Designing a nanobody against a DUF559 domain

A protein surface that mixes greasy and polar groups poses a chemical problem. Covering its hydrocarbon is favorable, but every polar group stripped of water needs a new partner. The target here, a DUF559 domain-containing protein from Companilactobacillus, offered such a mixture across helices, a strand and loops. All structures and binding effects were computed with a model, and none was measured.

The target sequence: MSKGEDLVNSILIRKKISFVREKIFKDLKSPNDSSFLPVDFALDIGGSQAIVEYNGSQHYAPINKTPEAMDAWNRVSKNGQARILYCKQYNVPLLVIHYGDFERVEEILEKFILDVKDSKTGT

The starting nanobody: QVQLQESGGGLVQAGGSLRLSCATSTHISNLLLVAWFRQAPGKEREFVAVLSLSGGTTDYANSVKNRFTISRDNAKNTVYLQMNSLKPEDTAVYYCAALYFSTGRVLIIKFLNWGQGTQVTVSS

Folding the sequences together gives this model.
């Protein structure tokens, strides 16, 4: 577990949020090799599912200078793209925390959890 | 709050074409991407196509590659799905979605509720 994942894990425990680490979903597979894509944290907030990912520096390649490489969507890995589209398909709230925001993880996570709780819609 | 309105569905013969529209209430340069999904009766909603608004990159579900084209008109704040060579299995309600995040390093992906969609019916 990275330091960022350790921090998210400890915050979730302290806040008594139910979660599962490295959860696998049958319809969420890598476009690269069709392997299952585990999610870092699958949260259960009052019966509603939400997902939190902590992306360390290894998830971000150095920026090429081409226009395609500067595209924000292309800077998300193919596996990250698959997770985003899966979450929208199933209307699952998703938070992706950048490693540069390590000092703000608790603030960011608290706001996300409150936003999920305030949602009254079904899936 | 970003609002999306789907339109352009209808009844069409197999082999025909339709163009769907996804009109947004915000300037589309404020969005990260716009995507199309569809749901056939008795089936789960599935991904169809995505357009990255930051760099113009597109991607498609395998079942629609080379038949469907996603594009945009910035002046009209509208994203289009051109559907050619339609097949009966393309029959579904089509939904557009916008994904956006705050600037900087934090990627918070906010999902809007699904709208009513636009019905596409392809008869043989």
């Amino acid at each position: 577990m990275s330091k960022g994942e350790d921090l998210v894990n400890s915050i979730l425990i302290r806040k008594k949020i139910s979660f599962v680490r490295e959860k696998i979903f049958k319809d969420l597979k890598s476009p690269n090799d069709s392997s299952f894509l585990p999610v870092d944290f699958a949260l259960d907030i009052g019966g509603s599912q939400a997902i939190v990912e902590y992306n360390g520096s290894q998830h971000y390649a150095p920026i090429n200078k081409t226009p395609e490489a500067m595209d924000a969507w292309n800077r998300v890995s193919k596996n990250g793209q698959a997770r985003i589209l899966y979450c929208k398909q199933y209307n699952v709230p998703l938070l992706v925390i950048h490693y540069g925001d390590f000092e703000r993880v608790e603030e960011i996570l608290e706001k996300f959890i409150l936003d999920v709780k305030d949602s009254k819609t079904g899936t | 709050q970003v609002q999306l309105q789907e339109s352009g569905g209808g009844l069409v013969q197999a082999g025909g074409s339709l163009r769907l529209s996804c009109a947004t209430s915000t300037h589309i340069s404020n969005l990260l991407l716009v995507a199309w999904f569809r749901q056939a009766p008795g089936k789960e909603r599935e991904f169809v196509a995505v357009l990255s608004l930051s760099g113009g990159t597109t991607d498609y579900a395998n079942s629609v590659k080379n038949r469907f084209t996603i594009s945009r008109d910035n002046a009209k704040n509208t994203v289009y799905l051109q559907m050619n060579s339609l097949k009966p299995e393309d029959t579904a309600v089509y939904y557009c979605a916008a994904l956006y995040f705050s600037t900087g390093r934090v990627l918070i992906i906010k999902f809007l509720n699904w709208g009513q969609g636009t019905q596409v019916t392809v008869s043989s």

Residues are numbered sequentially along each chain, without an antibody numbering scheme. In the starting model, the binder's framework lay against target Leu85, Lys88 and Gln89, and its CDR2 loop reached target Asp71 to Asn74. Its CDR3 loop ran along target Val92 to Val96. This design was the first lead, and each candidate was built from, and compared with, the current lead.

The first candidate placed L112S in the binder's CDR3, and predicted binding went up. Leu112 had hydrogen-bonded to target Lys88 through its backbone, and serine kept that bond. The binder shifted, bringing its Leu32 onto target Met70 and Trp73 and its Val50 onto target Leu85. Binder Glu44 lost a hydrogen bond to target Tyr90 but escaped the like charge of target Asp27, while binder Ser52 lost its bond to target Asp71. The benefit may have come from this repositioning. L112S was kept.

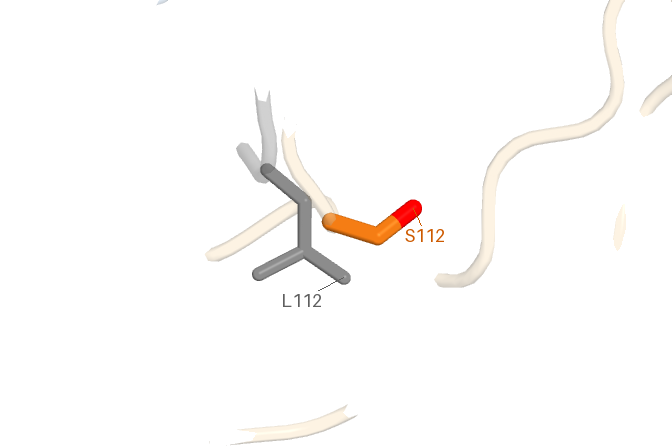
L112S, with the old binder laid onto the new pose and the old side chain gray and the new orange; target residues, blue in these close-ups, are too distant to appear. Here and below, any dashes link polar atoms that lie close in one sampled model; the text goes by what most predictions agree on, which may be fewer bonds.

The sequence containing S52N, in CDR2, was predicted to bind more tightly. Ser52 had hydrogen-bonded to target Asn74, whereas asparagine both bonded to and packed against target Trp73. Binder Val50 also gained contact with target Gln81. The longer amide side chain plausibly reached partners that a short hydroxyl could not, and this candidate became the current lead.

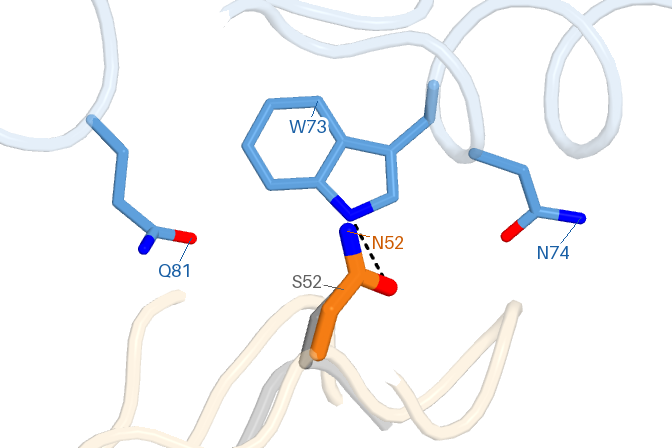
S52N with target Trp73, Asn74 and Gln81.

The binder bearing F111P, in CDR3, was expected to stick far worse than the current lead. Phe111 had rested on target Ile84 and Lys88, and with proline the model could not place the binder reliably. Removing an aromatic ring that was in use may have deprived this pose of an anchor. Phenylalanine stayed.

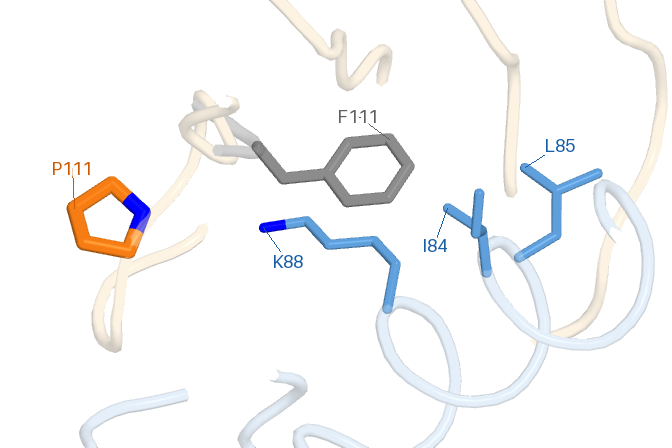
F111P laid onto the earlier design's pose, with target Ile84, Leu85 and Lys88.

Introducing I109L and K110N together into CDR3 raised predicted affinity. Ile109 had packed on target Ala61, while leucine only grazed target Ile84 and Leu94. Neither residue at position 110 made a lasting contact. The binder moved again: its Leu32 left target Pro62, Met70 and Trp73, its Leu33 met target Ile84, and its Arg105 formed a salt bridge with target Asp101. Neither mutation could be credited alone, and both were carried forward.

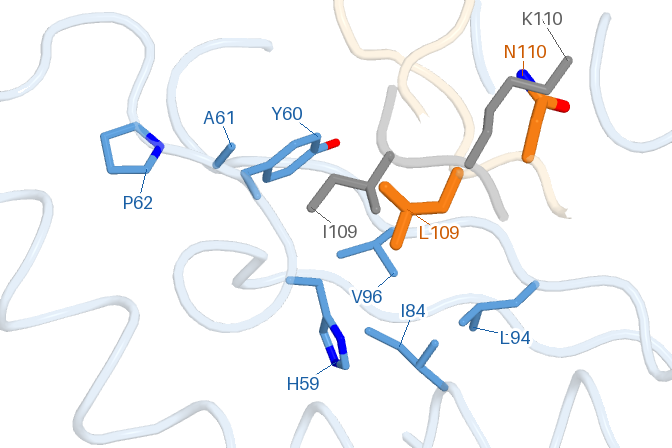
I109L and K110N with target residues including Ala61, Pro62, Ile84 and Leu94.

As for L107W, in CDR3, the binder was predicted to bind about as well as before. Leu107 had only brushed target Leu95 and Val96, and tryptophan brushed these and Leu94. A large ring pays off when it is buried, and this one apparently found little to cover. The current lead was unchanged.

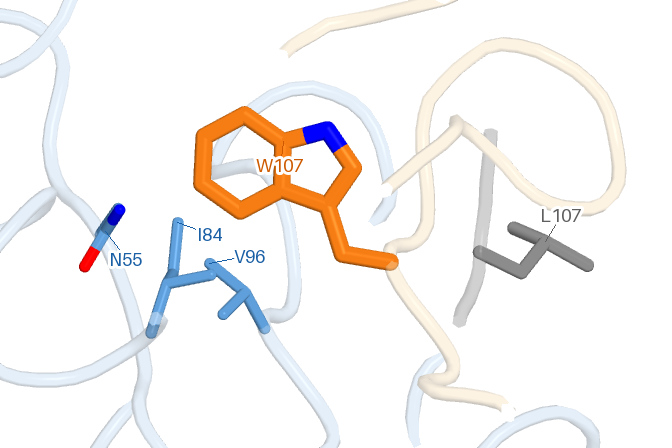
L107W, with the old binder laid onto the new pose, near target Asn55, Ile84 and Val96.

With V106I and L107F in CDR3, predicted binding fell sharply. Val106 had lightly touched target Asp101, and Leu107 target Leu95 and Val96, but the double mutant had no dependable pose. Those faint contacts did not explain the loss, and because tryptophan had been tolerated, bulk at 107 alone was an unlikely cause. Both mutations were dropped.

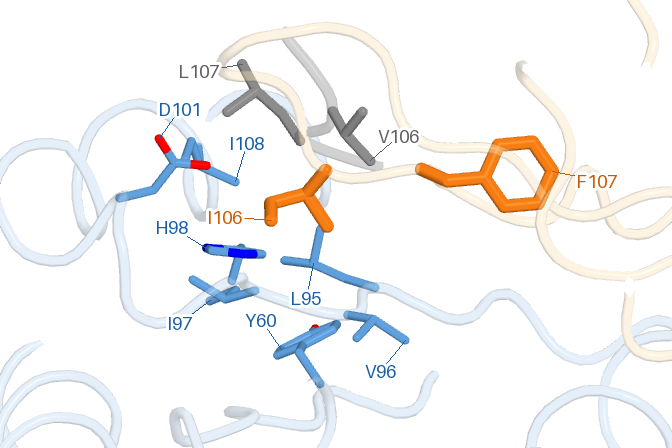
V106I and L107F with target residues including Leu95, Val96 and Asp101.

The sequence containing F111P, now built on the lead with Leu109 and Asn110, was predicted to bind more tightly. Here Phe111 had no stable contact to give up. Proline packed against target Asn91, Val92 and Pro93, and its backbone hydrogen-bonded to target Lys88. As the pose shifted, binder Val106 packed on target Val96 and paired with its backbone, and binder Leu109 reached target Asp115.

The same mutation had thus given opposite results in two backgrounds. Probably the rigid proline could help shape the loop once the phenylalanine was no longer needed. This candidate became the current lead.

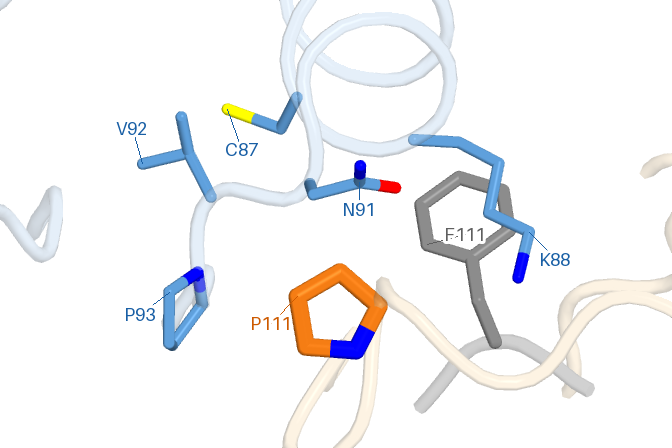
F111P, with the old binder laid onto the new pose, near target Lys88, Asn91, Val92 and Pro93.

The binder bearing L107V was expected to stick about as well as the current lead. Leu107 now packed on target Leu95 and Phe112, and the shorter valine merely skimmed these and Leu94. That lighter packing cost so little suggested that side-chain size mattered little here. Leucine was retained.

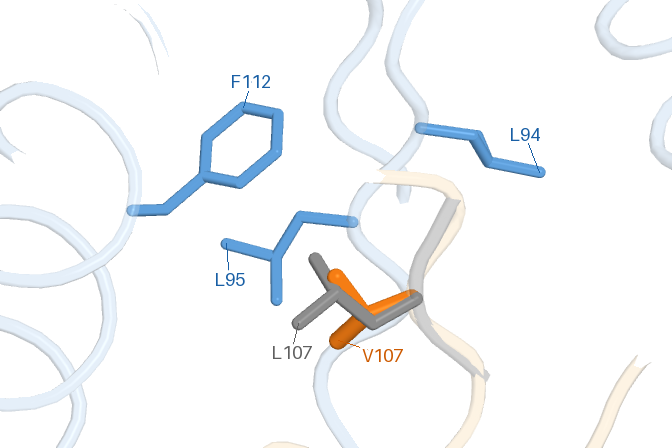
L107V with target Leu94, Leu95 and Phe112.

Introducing L107P lowered predicted affinity greatly. Leucine's packing on target Leu95 and Phe112 gave way to glancing contacts with target Leu94, Leu95 and Val96. The pose moved, and binder Arg105 and Val106 lost their packing on target Ile108 and Ile84, respectively. Since valine had also packed lightly without harm, the likelier cause was the backbone. Proline lacks an amide hydrogen and restricts the chain, which suits a segment lying along a strand poorly. It was discarded.

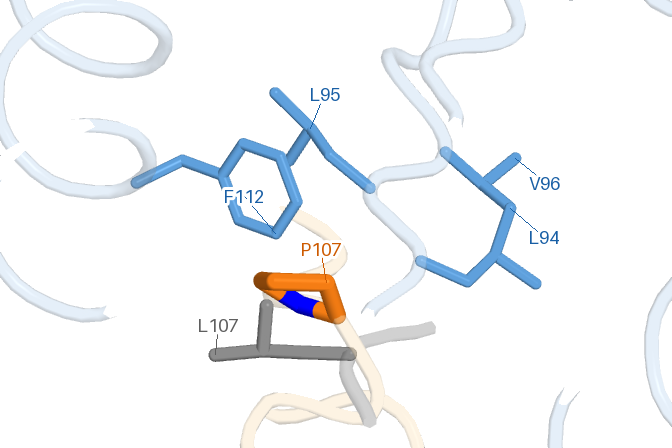
L107P with target Leu94, Leu95, Val96 and Phe112.

As for V106M, the binder ended up with about the same predicted binding. Methionine kept valine's packing and backbone pairing with target Val96, although it lost target Ile84. Binder Arg105 moved from target Ile108 and Arg104 toward His98. The preserved backbone bond may have mattered more than the exact side chain, and valine stayed.

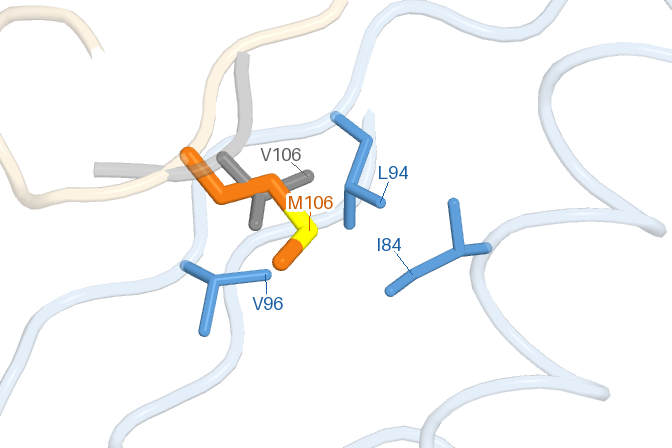
V106M with target Ile84, Leu94 and Val96.

With R105G in CDR3, predicted binding went up. Arg105 had formed a salt bridge with target Asp101 and packed on target Ile108, but it also sat near the positive charge of target Arg104. Glycine gave all this up and paired its backbone with target Val96, taking over from binder Val106, which moved onto target Phe112. Binder Leu107 gained packing on target Ile84 and a backbone bond with target Leu94.

An exposed salt bridge is often worth little, especially beside a repelling charge. Glycine's flexibility plausibly let the loop settle along the strand in a better alignment. R105G joined the current lead.

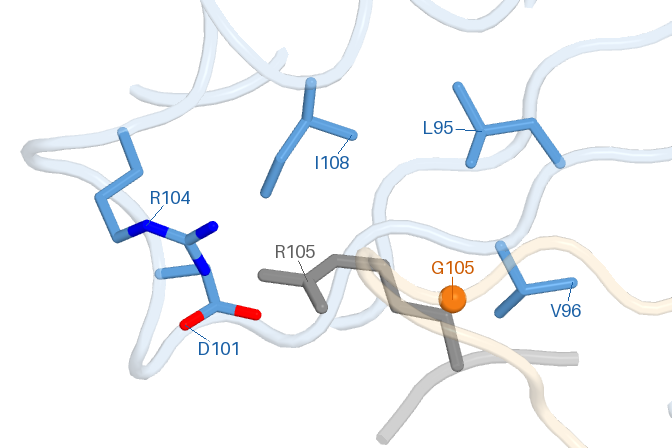
R105G with target residues including Val96, Asp101, Arg104 and Ile108.

The sequence containing P111L was predicted to bind far more loosely. Leucine left proline's seat on target Asn91, Val92 and Pro93 for target Val116. The binder shifted, losing the backbone bonds of its Gly105 and Leu107 and the packing of its Val106 on target Phe112. This supported the idea that proline organized the loop in this background, and it was kept.

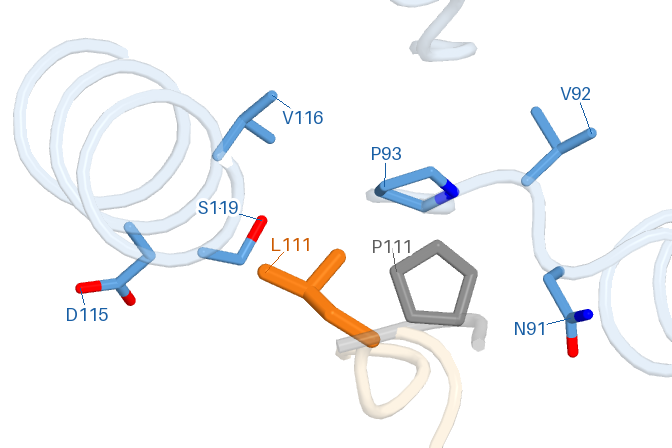
P111L with target residues including Asn91, Val92, Pro93 and Val116.

The binder bearing I108V, in CDR3, was expected to stick worse than the current lead. Ile108 had packed among target Cys87, Lys88, Pro93 and Leu94 and paired with the backbone of Leu94, whereas valine packed only on target Phe112. Binder Leu107 switched its backbone bond from target Leu94 to Val96, displacing binder Gly105. Losing one methyl group seemed enough to let the loop slip along the strand, so isoleucine remained.

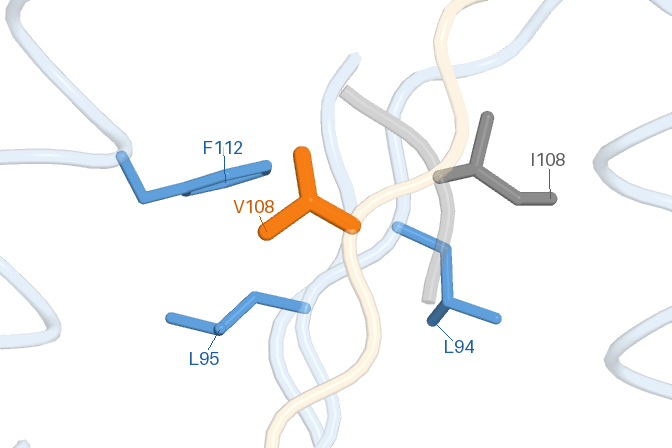
I108V, with the old binder laid onto the new pose, near target Leu94, Leu95 and Phe112.

Introducing N52H lowered predicted affinity steeply. By now binder Asn52 hydrogen-bonded to target Gln81, and with histidine no trustworthy pose emerged. Histidine can form hydrogen bonds too, but its bulkier ring may not have fitted where the amide did. The mutation was not adopted.

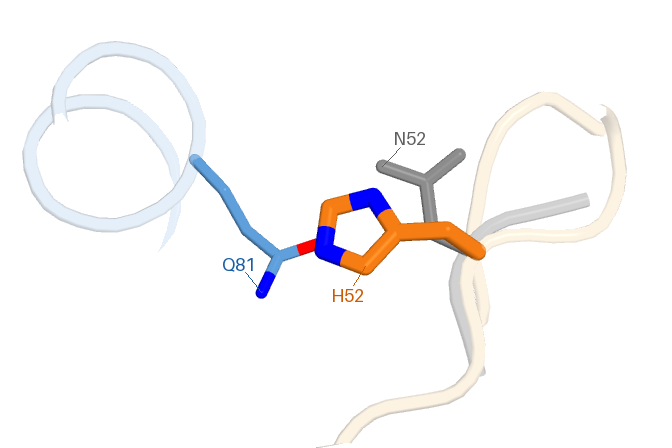
N52H laid onto the earlier design's pose, with target Gln81.

As for V50L, in CDR2, the binder was predicted to bind worse. Valine and leucine both packed on target Gln81 and Leu85, so the contacts offered no explanation, although the longer side chain may have crowded the helix. Valine stayed.

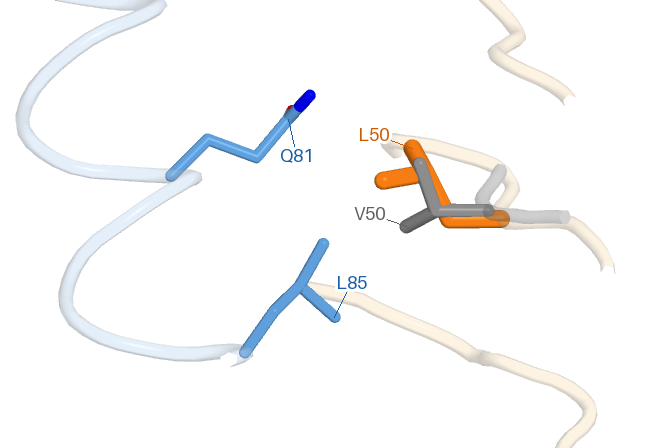
V50L with target Gln81 and Leu85.

With V106Y and N113I in CDR3, predicted binding dropped a long way. Tyrosine exchanged valine's contact with target Phe112 for target Leu95 and Ile108. Asn113 had scarcely touched target Lys88, while isoleucine bonded to it through the backbone. Binder Leu107 again slipped from target Leu94 to Val96, binder Gly105 lost its pairing, and binder Asn52 lost target Gln81. These losses probably outweighed the new contacts, though neither mutation could be singled out. Both were dropped.

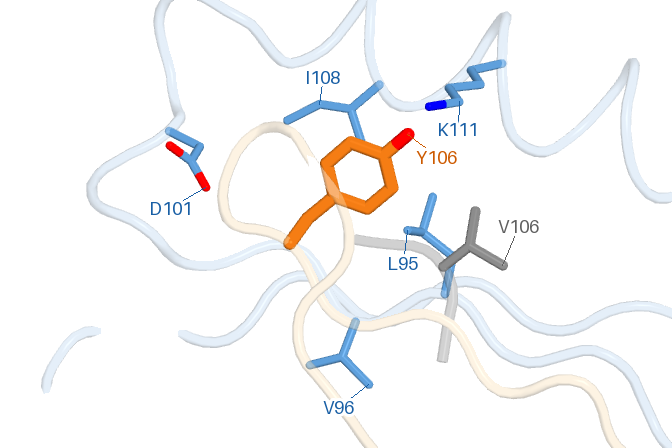
V106Y, with the old binder laid onto the new pose, near target residues including Leu95, Val96 and Ile108.

The sequence containing S112G was predicted to bind more loosely. Serine and glycine each made only slight contact with target Asn91, leaving the result unexplained by contacts. Glycine may have made this end of CDR3 too floppy, and serine was retained.

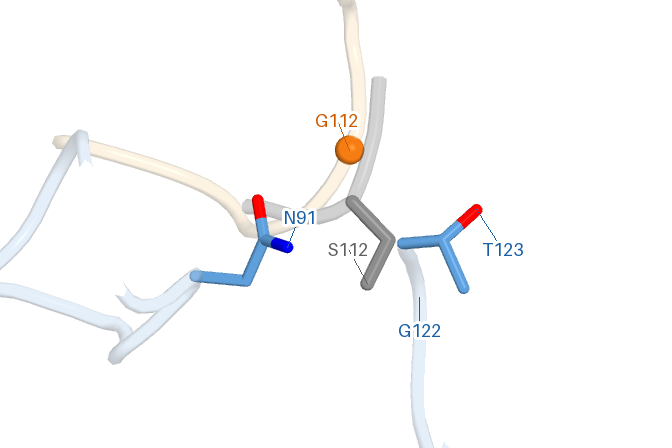
S112G with target Asn91, Gly122 and Thr123.

The binder bearing N52D was expected to stick far worse than the current lead. In place of asparagine's hydrogen bond to target Gln81, the model gave no convincing arrangement of the complex. Aspartate has nearly the same shape, but it cannot donate a side-chain hydrogen bond and its charge is costly to bury. Together with histidine, this suggested a need for a compact, neutral, polar group. Asparagine stayed.

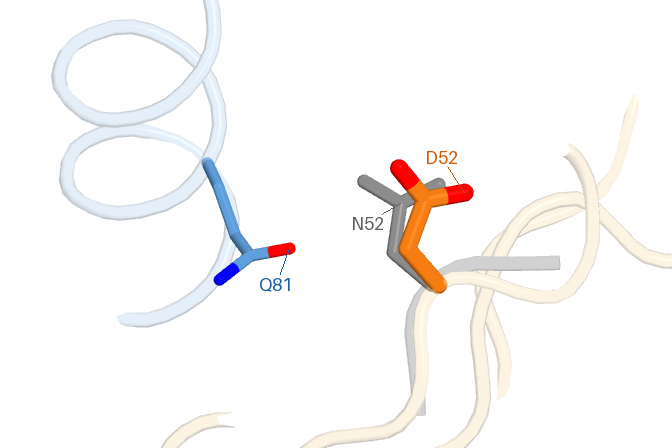
N52D laid onto the earlier design's pose, with target Gln81.

The best design overall was therefore the lead established by R105G, carrying S52N, R105G, I109L, K110N, F111P and L112S. Its predicted binding was far better than that of the start, and its interface was modelled with confidence.

The final sequence: QVQLQESGGGLVQAGGSLRLSCATSTHISNLLLVAWFRQAPGKEREFVAVLNLSGGTTDYANSVKNRFTISRDNAKNTVYLQMNSLKPEDTAVYYCAALYFSTGGVLILNPSNWGQGTQVTVSS

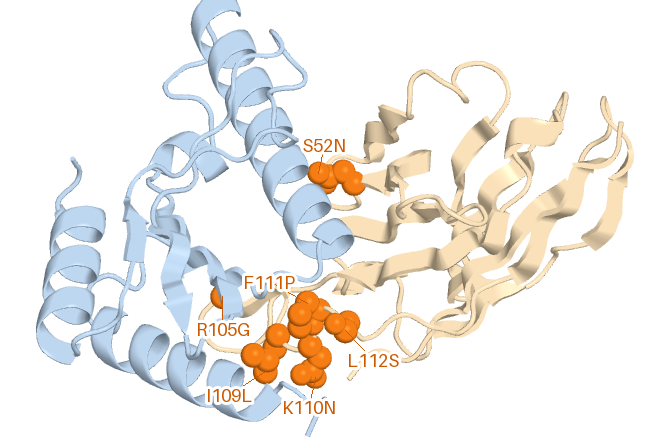
The whole final complex, with the target pale blue, the binder pale orange and the side chains that differ from the start as orange spheres.

The predictions favored a binder whose CDR3 lay along the target's strand, with binder Gly105 pairing with the backbone of target Val96, and binder Leu107 and Ile108 with that of target Leu94. Position 108 was best served by isoleucine, wedged between the strand and the neighboring helix, and position 111 by proline against target Asn91 to Pro93, once the surrounding loop suited it. Binder Val106 and Leu109 added hydrophobic cover at target Phe112 and Val116, and positions 106 and 107 had tolerated some other nonpolar side chains in earlier leads.

Along the helix from target Gln81 to Gln89, the models favored a compact valine at binder position 50 and a neutral asparagine at 52, supported by binder Leu33, Phe37, Phe47 and Trp114. Serine was preferred to both leucine and glycine at 112. The predictions argued against arginine at 105, proline at 107, a shorter side chain at 108, leucine at 50 or 111, and histidine or aspartate at 52. More broadly, they disfavored changes that slid CDR3 out of its alignment with the strand, even when new contacts appeared.